# Substitutions in a minibinder against a U32 family peptidase

The target is a U32 family peptidase from Syntrophothermus, possibly a single domain of it.

Target sequence: MVDPGDQVFLRVETQNIDFLNRIVEGWDGLGIVSTLDRDQGLVVIRVTPDTKPELLNVVRFLPFPAEVLEQK

Starting binder: GNNPSEDSEEKRKRIRSLKADLEYVQNWVEALESKIEALKKKGDDASAEEAEEQLKIWKKIIILFERLIKREEQ

Here is the predicted structure of the unmutated complex.
Amino acid sequence: MVDPGDQVFLRVETQNIDFLNRIVEGWDGLGIVSTLDRDQGLVVIRVTPDTKPELLNVVRFLPFPAEVLEQK
Amino acid sequence: GNNPSEDSEEKRKRIRSLKADLEYVQNWVEALESKIEALKKKGDDASAEEAEEQLKIWKKIIILFERLIKREEQ
Repeated sequence: MVDPGDQVFLRVETQNIDFLNRIVEGWDGLGIVSTLDRDQGLVVIRVTPDTKPELLNVVRFLPFPAEVLEQK
Repeated sequence: GNNPSEDSEEKRKRIRSLKADLEYVQNWVEALESKIEALKKKGDDASAEEAEEQLKIWKKIIILFERLIKREEQ
């Protein structure tokens, strides 16, 4: 059985995508980041139940605006 | 074909971008430290604690970017 894990979807301004990706990639154990749509500023971060609270805390305090999106 | 001079220029652009991001965060750290001090003087310990958590995260980001820049410049 494949564990789907939790995902966090973010919208950021396009000039901050690389900034965001580098923060997540450099932060050991935070999550796995993928850019979904560079022109729209859409990014997804794959997490586990154990890491999701830490990721959301980091996102809350990012030095640039980041919107957590609700998925349907 | 590939142009090594252009690849080196792209690396220099990445380093400049990283340094700009780092400087941006460093500037906000100063403002955040002032905010924490003001909150403590007002006795608003809950808000000060939240701002201190923000500062901890921003300082971690600074360390990560300093490391990235150092690796790019080697």

Every structure and effect described here is a prediction, and none rests on a binding measurement.

## Binder helix 2 beside target Phe61

Trial 1 puts aspartate in place of binder Glu50 and isoleucine in place of Gln54. Both original residues lie against target Phe61, and Glu50 forms a salt bridge with target Arg60. The predicted effect is strongly negative, so the starting binder remains the incumbent, the best design so far. The variant cannot be placed reliably on the target, which leaves its contacts unknown and neither substitution singled out.

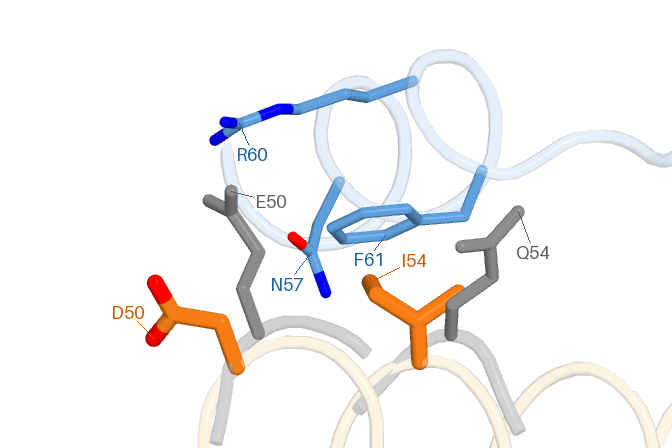
Aspartate for Glu50 and isoleucine for Gln54, overlaid on the earlier pose near target Arg60 and Phe61, with old side chains gray, new ones orange and target residues blue. In every panel, a dashed line is a polar contact in that particular model; the text counts only contacts that most of the models share.

Trial 2 tries arginine in place of binder Glu53 and methionine in place of Gln54. Both originals touch target Phe61, and Glu53 hydrogen-bonds to target Asn57. The pair is predicted to destabilize the complex severely and is discarded. Methionine still meets Phe61, but arginine only grazes target Glu54, and binder Val25 leaves target Pro63. The lost hydrogen bond may matter, though the two substitutions cannot be separated.

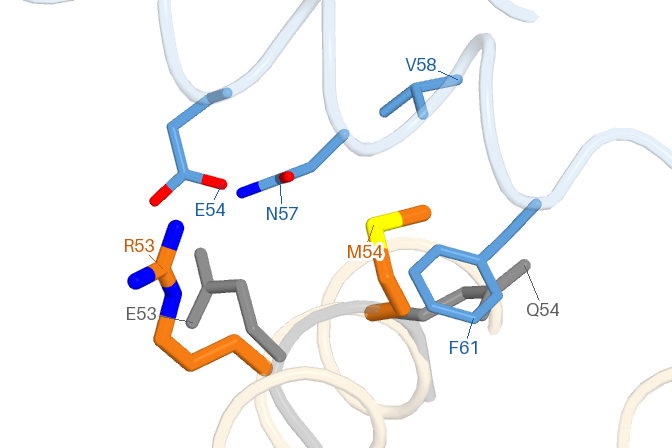
Arginine for Glu53 and methionine for Gln54 near target Glu54, Asn57 and Phe61, with the old binder overlaid on the new pose.

Trial 3 has only glycine in place of binder Gln54, removing a side chain that rests on target Phe61. This is expected to hurt badly, and the incumbent stays. Glycine hardly reaches the ring. Binder Trp28 and Trp58 find new contacts along target residues 61 to 63, while binder Val25 and Ile61 lose Pro63. Glycine probably both uncovers Phe61 and makes the helix more flexible.

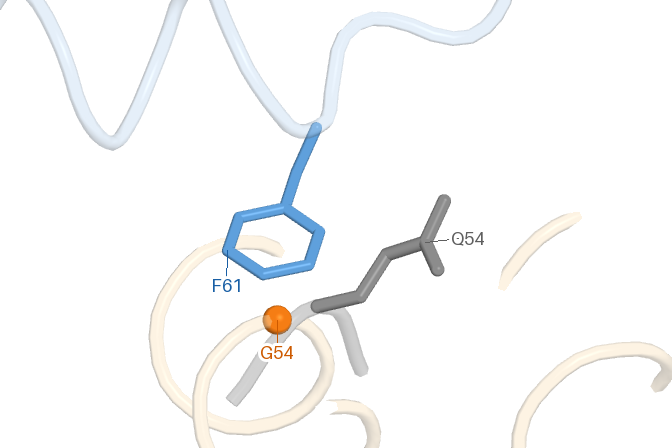
Glycine in place of Gln54, beside target Phe61.

## Facing target Arg22 and Trp27

Trial 4 introduces methionine in place of binder Arg14, which brushes target Arg22 from helix 1, and isoleucine in place of Phe65, which covers target Phe19, Arg22 and Ile23 from helix 2. The predicted effect is negative, and neither is kept. Methionine settles against Arg22 and binder Ile61 picks up Phe19, but Ile65 retains only Phe19. Losing the broad aromatic ring is a plausible cause.

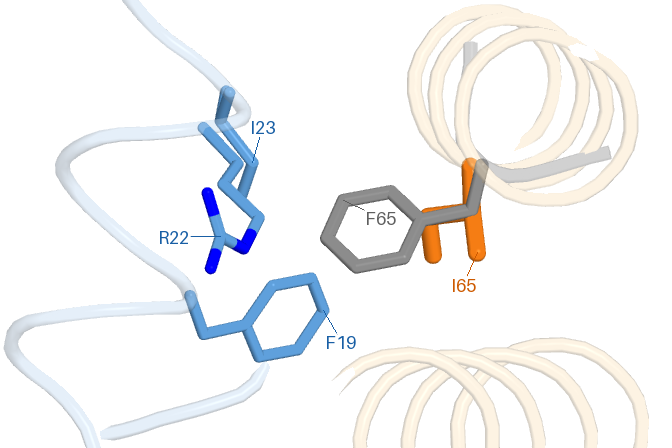
Isoleucine in place of Phe65, near target Phe19, Arg22 and Ile23.

In trial 5, arginine stands in place of binder Lys60, which lies along target Trp27. The prediction is essentially unchanged, so lysine stays. Arginine makes the same contact, presumably because either long, positively charged side chain can rest against an indole ring.

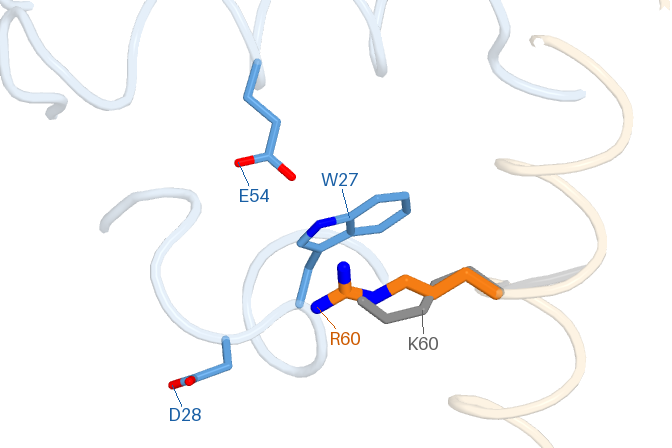
Arginine in place of Lys60, with target Trp27, Asp28 and Glu54.

Trial 6 sets tyrosine in place of binder Leu64, which sits against target Gly26 and Trp27. The substitution is predicted to destabilize the complex greatly and is dropped. Tyrosine keeps Gly26 and hydrogen-bonds to target Glu25, but gives up Trp27. Farther away, binder Trp28 gains target Phe61 and Pro63, while binder Glu53 loses its partners and Val25 loses Pro63. The ring seems too bulky here, shifting the binder at a cost the new bond does not repay.

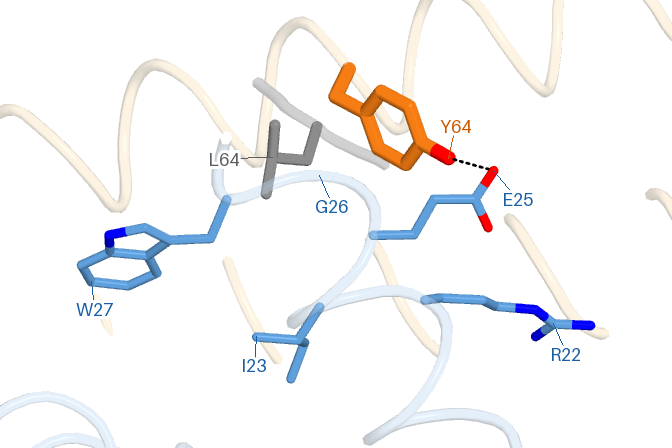
Tyrosine in place of Leu64, near target Glu25, Gly26 and Trp27.

## The middle of the interface and its flanks

Trial 7 combines phenylalanine in place of binder Glu50, the salt-bridge partner of target Arg60, with methionine in place of Ile61, which touches target Ile23 and Pro63. The combination is expected to hurt a great deal, and the incumbent holds. Phenylalanine lies against target Arg60 and Phe61 but cannot pair with a charge. Methionine keeps the isoleucine's contacts and adds target Leu62. The missing salt bridge is a likely contributor, although a flexible methionine could also fit less well.

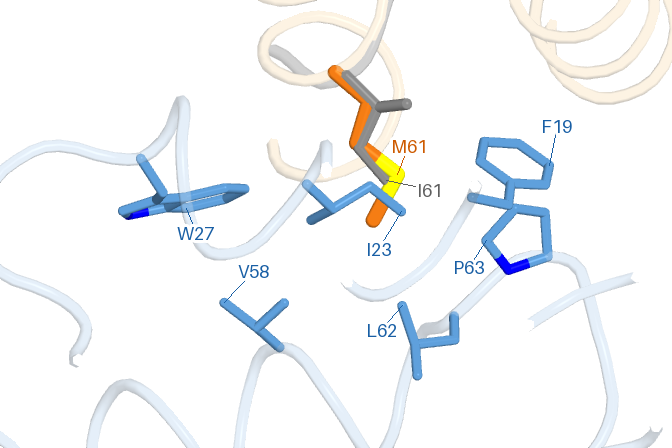
Methionine in place of Ile61, near target Ile23, Leu62 and Pro63.

Trial 8 places leucine in place of binder Ile57 and valine in place of Ile61. Ile57 nestles among target Trp27, Asn57, Val58 and Phe61, while Ile61 meets target Ile23 and Pro63. The predicted effect is large and negative, so both isoleucines remain. Leucine loses Asn57 and valine loses Pro63. Binder Trp28 and Trp58 gain contacts, but Val25 and Glu53 lose some. Side-chain shape appears to matter here even when hydrophobic character is preserved.

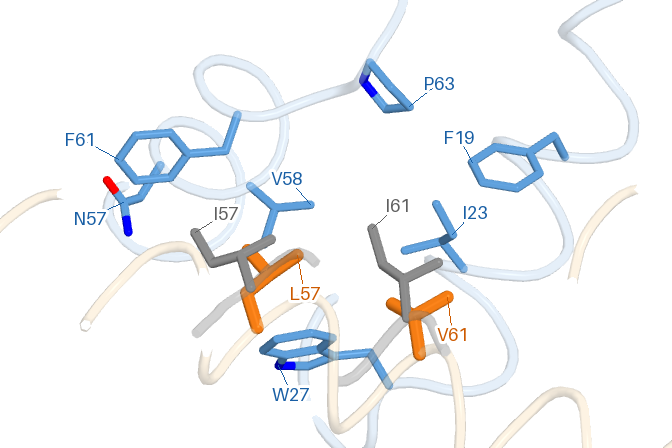
Leucine for Ile57 and valine for Ile61, among target Ile23, Trp27, Val58, Phe61 and Pro63.

Trial 9 uses glutamate in place of binder Asp21, a neighbor of target Phe19, and threonine in place of Phe65, which spans target Phe19, Arg22 and Ile23. The pair is predicted to destabilize the complex and is set aside. Glutamate forms a salt bridge with Arg22, but threonine scarcely reaches Phe19. Binder Ile61 gains Phe19, and binder Tyr24 loses its hydrogen bond to the target Pro63 backbone. As in trial 4, a smaller residue at 65 is suspect, though again it is not tested alone.

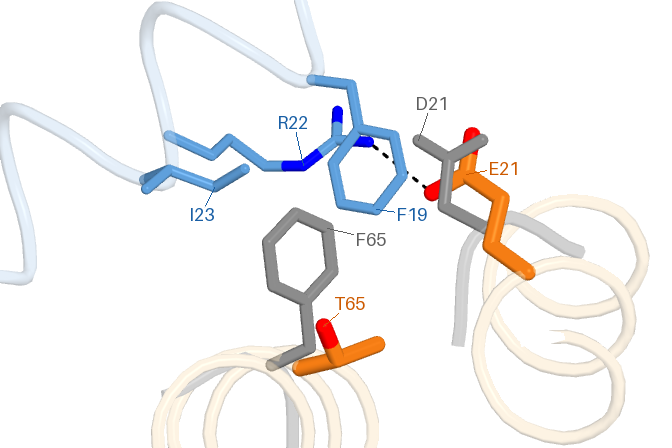
Glutamate for Asp21 and threonine for Phe65, near target Phe19, Arg22 and Ile23.

Trial 10 has alanine in place of binder Val25, which contacts target Phe19 and Pro63 from helix 1. This is expected to hurt severely, and valine is retained. Alanine makes no lasting contact with the target, and binder Ile61 also loses Pro63. Removing valine's methyl groups probably leaves a gap in the hydrophobic center.

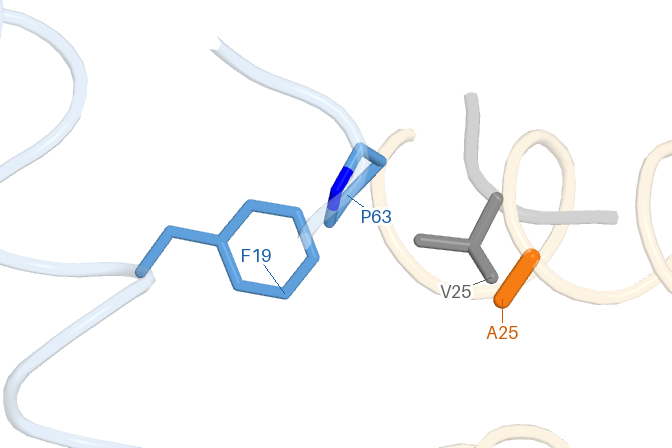
Alanine in place of Val25, near target Phe19 and Pro63.

## Along helix 2 and across to helix 1

Trial 11 tries isoleucine in place of binder Leu64, the residue against target Gly26 and Trp27. The predicted effect is positive, and this variant becomes the incumbent. Isoleucine touches the same residues, so the contacts do not explain the gain. Branching nearer the backbone may simply suit this surface better.

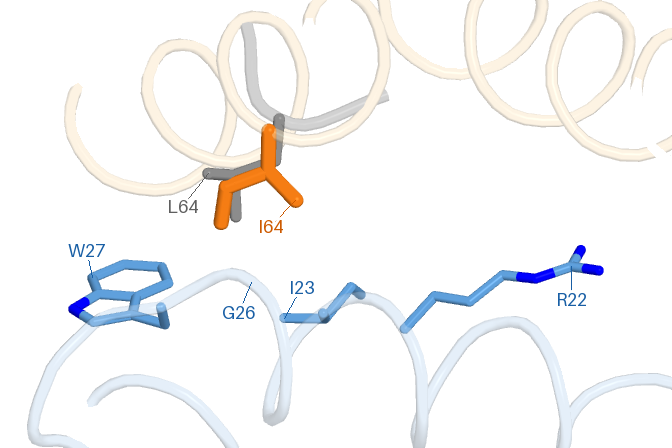
Isoleucine in place of Leu64, near target Gly26 and Trp27.

With Ile64 present, trial 12 repeats glycine in place of binder Gln54, next to target Phe61. It is predicted to destabilize the complex, less sharply than in trial 3, and is dropped. Glycine again makes only glancing contact. Binder Trp58 gains target Phe19 and Phe61, Val25 favors Phe19 over target Pro63, and binder Ile61 loses Pro63. Such rearrangement apparently cannot make up for the missing side chain.

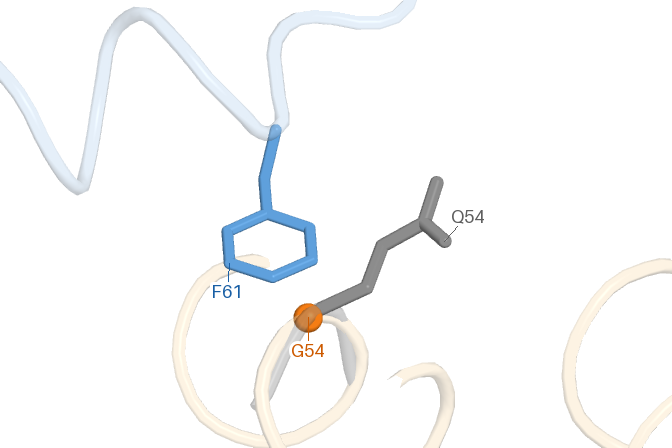
Glycine in place of Gln54 in the Ile64 binder, beside target Phe61.

Trial 13 brings asparagine in place of binder Trp58 and tyrosine in place of Leu68. Trp58 hydrogen-bonds to the backbone of target Phe61 and lies against target Pro63, while Leu68 touches target Arg22. Together they are predicted to stabilize the complex, and both join Ile64 in the new incumbent. Asparagine preserves the backbone bond but not the Pro63 contact. Tyrosine stays against Arg22 and hydrogen-bonds to the backbone of target Arg22 and Gly26. Binder Tyr24 and Val25 engage target Phe19, while Val25 and Ile61 leave Pro63. The tyrosine hydroxyl may anchor this end of the helix, but neither substitution can be credited alone.

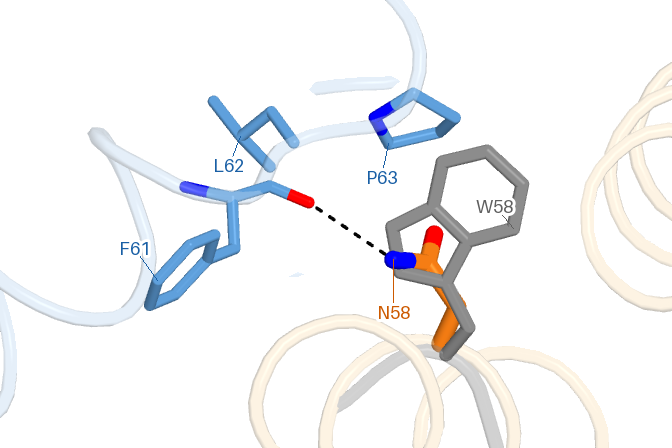
Asparagine in place of Trp58, near target Phe61, Leu62 and Pro63.

Trial 14 moves to helix 1, with aspartate in place of binder Ser17 and threonine in place of Trp28. In the incumbent, Ser17 hydrogen-bonds to target Arg22 and Trp28 rests on target Pro63. The predicted effect is about neutral, and neither is adopted. Aspartate finds no consistent partner, and threonine only skims Pro63. The original contacts may therefore contribute little.

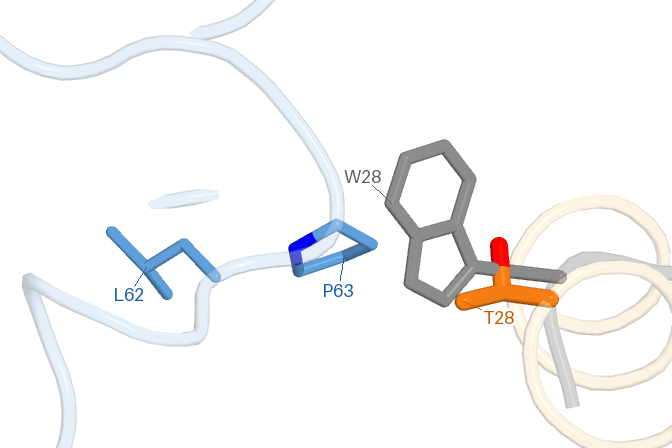
Threonine in place of Trp28, near target Leu62 and Pro63.

## Around target Trp27

Trial 15 revisits arginine in place of binder Lys60, still alongside target Trp27. It is expected neither to help nor to hurt, and the incumbent stands. Arginine again keeps the contact, supporting the idea that the two basic residues are interchangeable here.

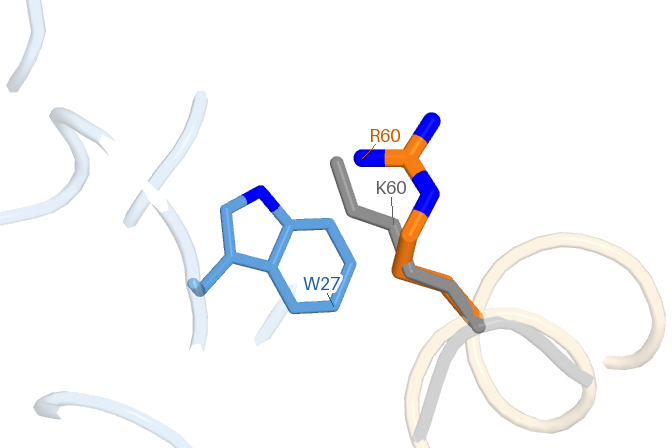
Arginine in place of Lys60, beside target Trp27.

Trial 16 puts tryptophan in place of binder Ile64, against target Gly26 and Trp27. The predicted effect is strongly negative, so isoleucine stays. Tryptophan touches both residues, but binder Tyr68, a helical turn away, loses its backbone hydrogen bond and other contact with target Arg22. As with tyrosine in trial 6, a large ring at 64 seems to disturb contacts elsewhere.

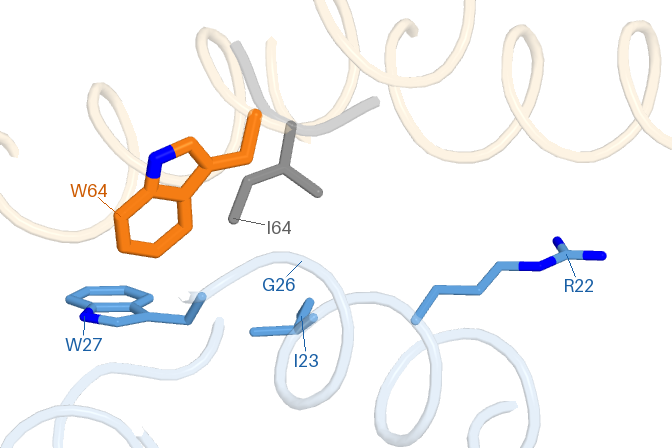
Tryptophan in place of Ile64, near target Arg22, Gly26 and Trp27.

Trial 17 pairs aspartate in place of binder Glu50 with valine in place of Ile57. Glu50 meets target Arg60 and Phe61, and Ile57 now touches target Trp27, Asn57 and Phe61. Predicted stability hardly moves, and the pair is not carried forward. Aspartate keeps both the salt bridge and the Phe61 contact, while valine trades Asn57 for target Val58. This tolerance casts suspicion on Ile54 in trial 1, although the surrounding design differs.

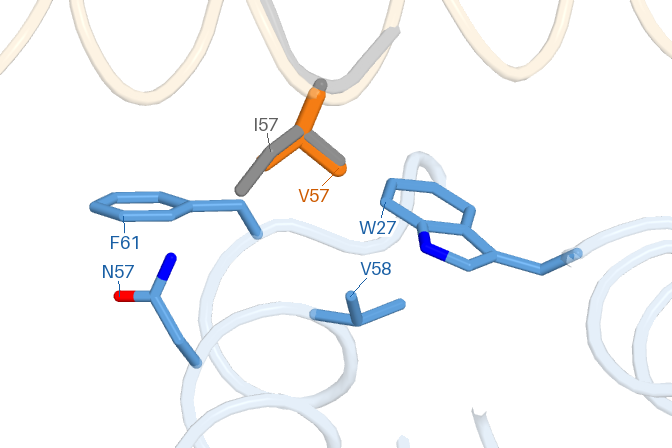
Valine in place of Ile57 in the variant with Asp50, near target Trp27, Asn57, Val58 and Phe61.

Trial 18 isolates valine in place of binder Ile57, amid target Trp27, Asn57 and Phe61. The predicted effect is again neutral, leaving the incumbent unchanged. Valine contacts Trp27, Val58 and Phe61, so reaching the aromatic rings may be enough. With trial 17, this suggests that aspartate at 50 is roughly neutral too.

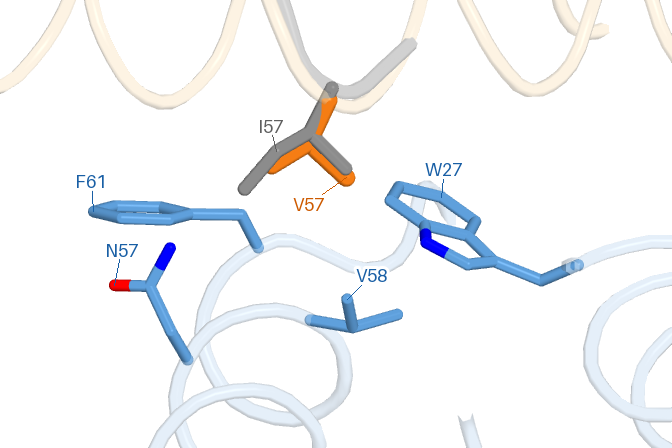
Valine alone in place of Ile57, near target Trp27, Asn57, Val58 and Phe61.

## The resulting interface

The best design is that of trial 13, carrying Asn58, Ile64 and Tyr68. Its interface is modelled with confidence, and its predicted improvement over the start is large.

Final binder: GNNPSEDSEEKRKRIRSLKADLEYVQNWVEALESKIEALKKKGDDASAEEAEEQLKINKKIIIIFERYIKREEQ

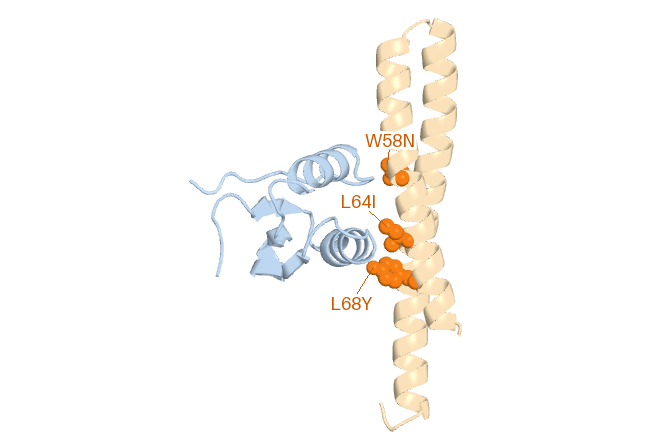
The whole final complex, with the target pale blue, the binder pale orange and the side chains that differ from the start as orange spheres.

The predictions favor a closely fitted hydrophobic center: binder Val25 against target Phe19, Ile61 against target Ile23, Phe65 across target Phe19, Arg22 and Ile23, and isoleucine or valine at 57 between target Trp27 and Phe61. Beside target Gly26 and Trp27, binder position 64 does best with a compact aliphatic residue, isoleucine ahead of leucine, while position 60 accepts lysine or arginine.

Around that center, the favored design uses an acidic residue at binder position 50 for target Arg60, Glu53 for target Asn57, and Gln54 against target Phe61. Binder Tyr24, Asn58 and Tyr68 hydrogen-bond to the target backbone, with the last two supported only as a pair.

The clearest things to avoid in the binder are large rings at 64, glycine at 54 and alanine at 25. Shrinking Phe65, replacing Ile61 and removing the negative charge at 50 or 53 also look unfavorable, though each was tried only alongside another substitution. The predictions favor preserving the existing fit over gaining a contact that disrupts it.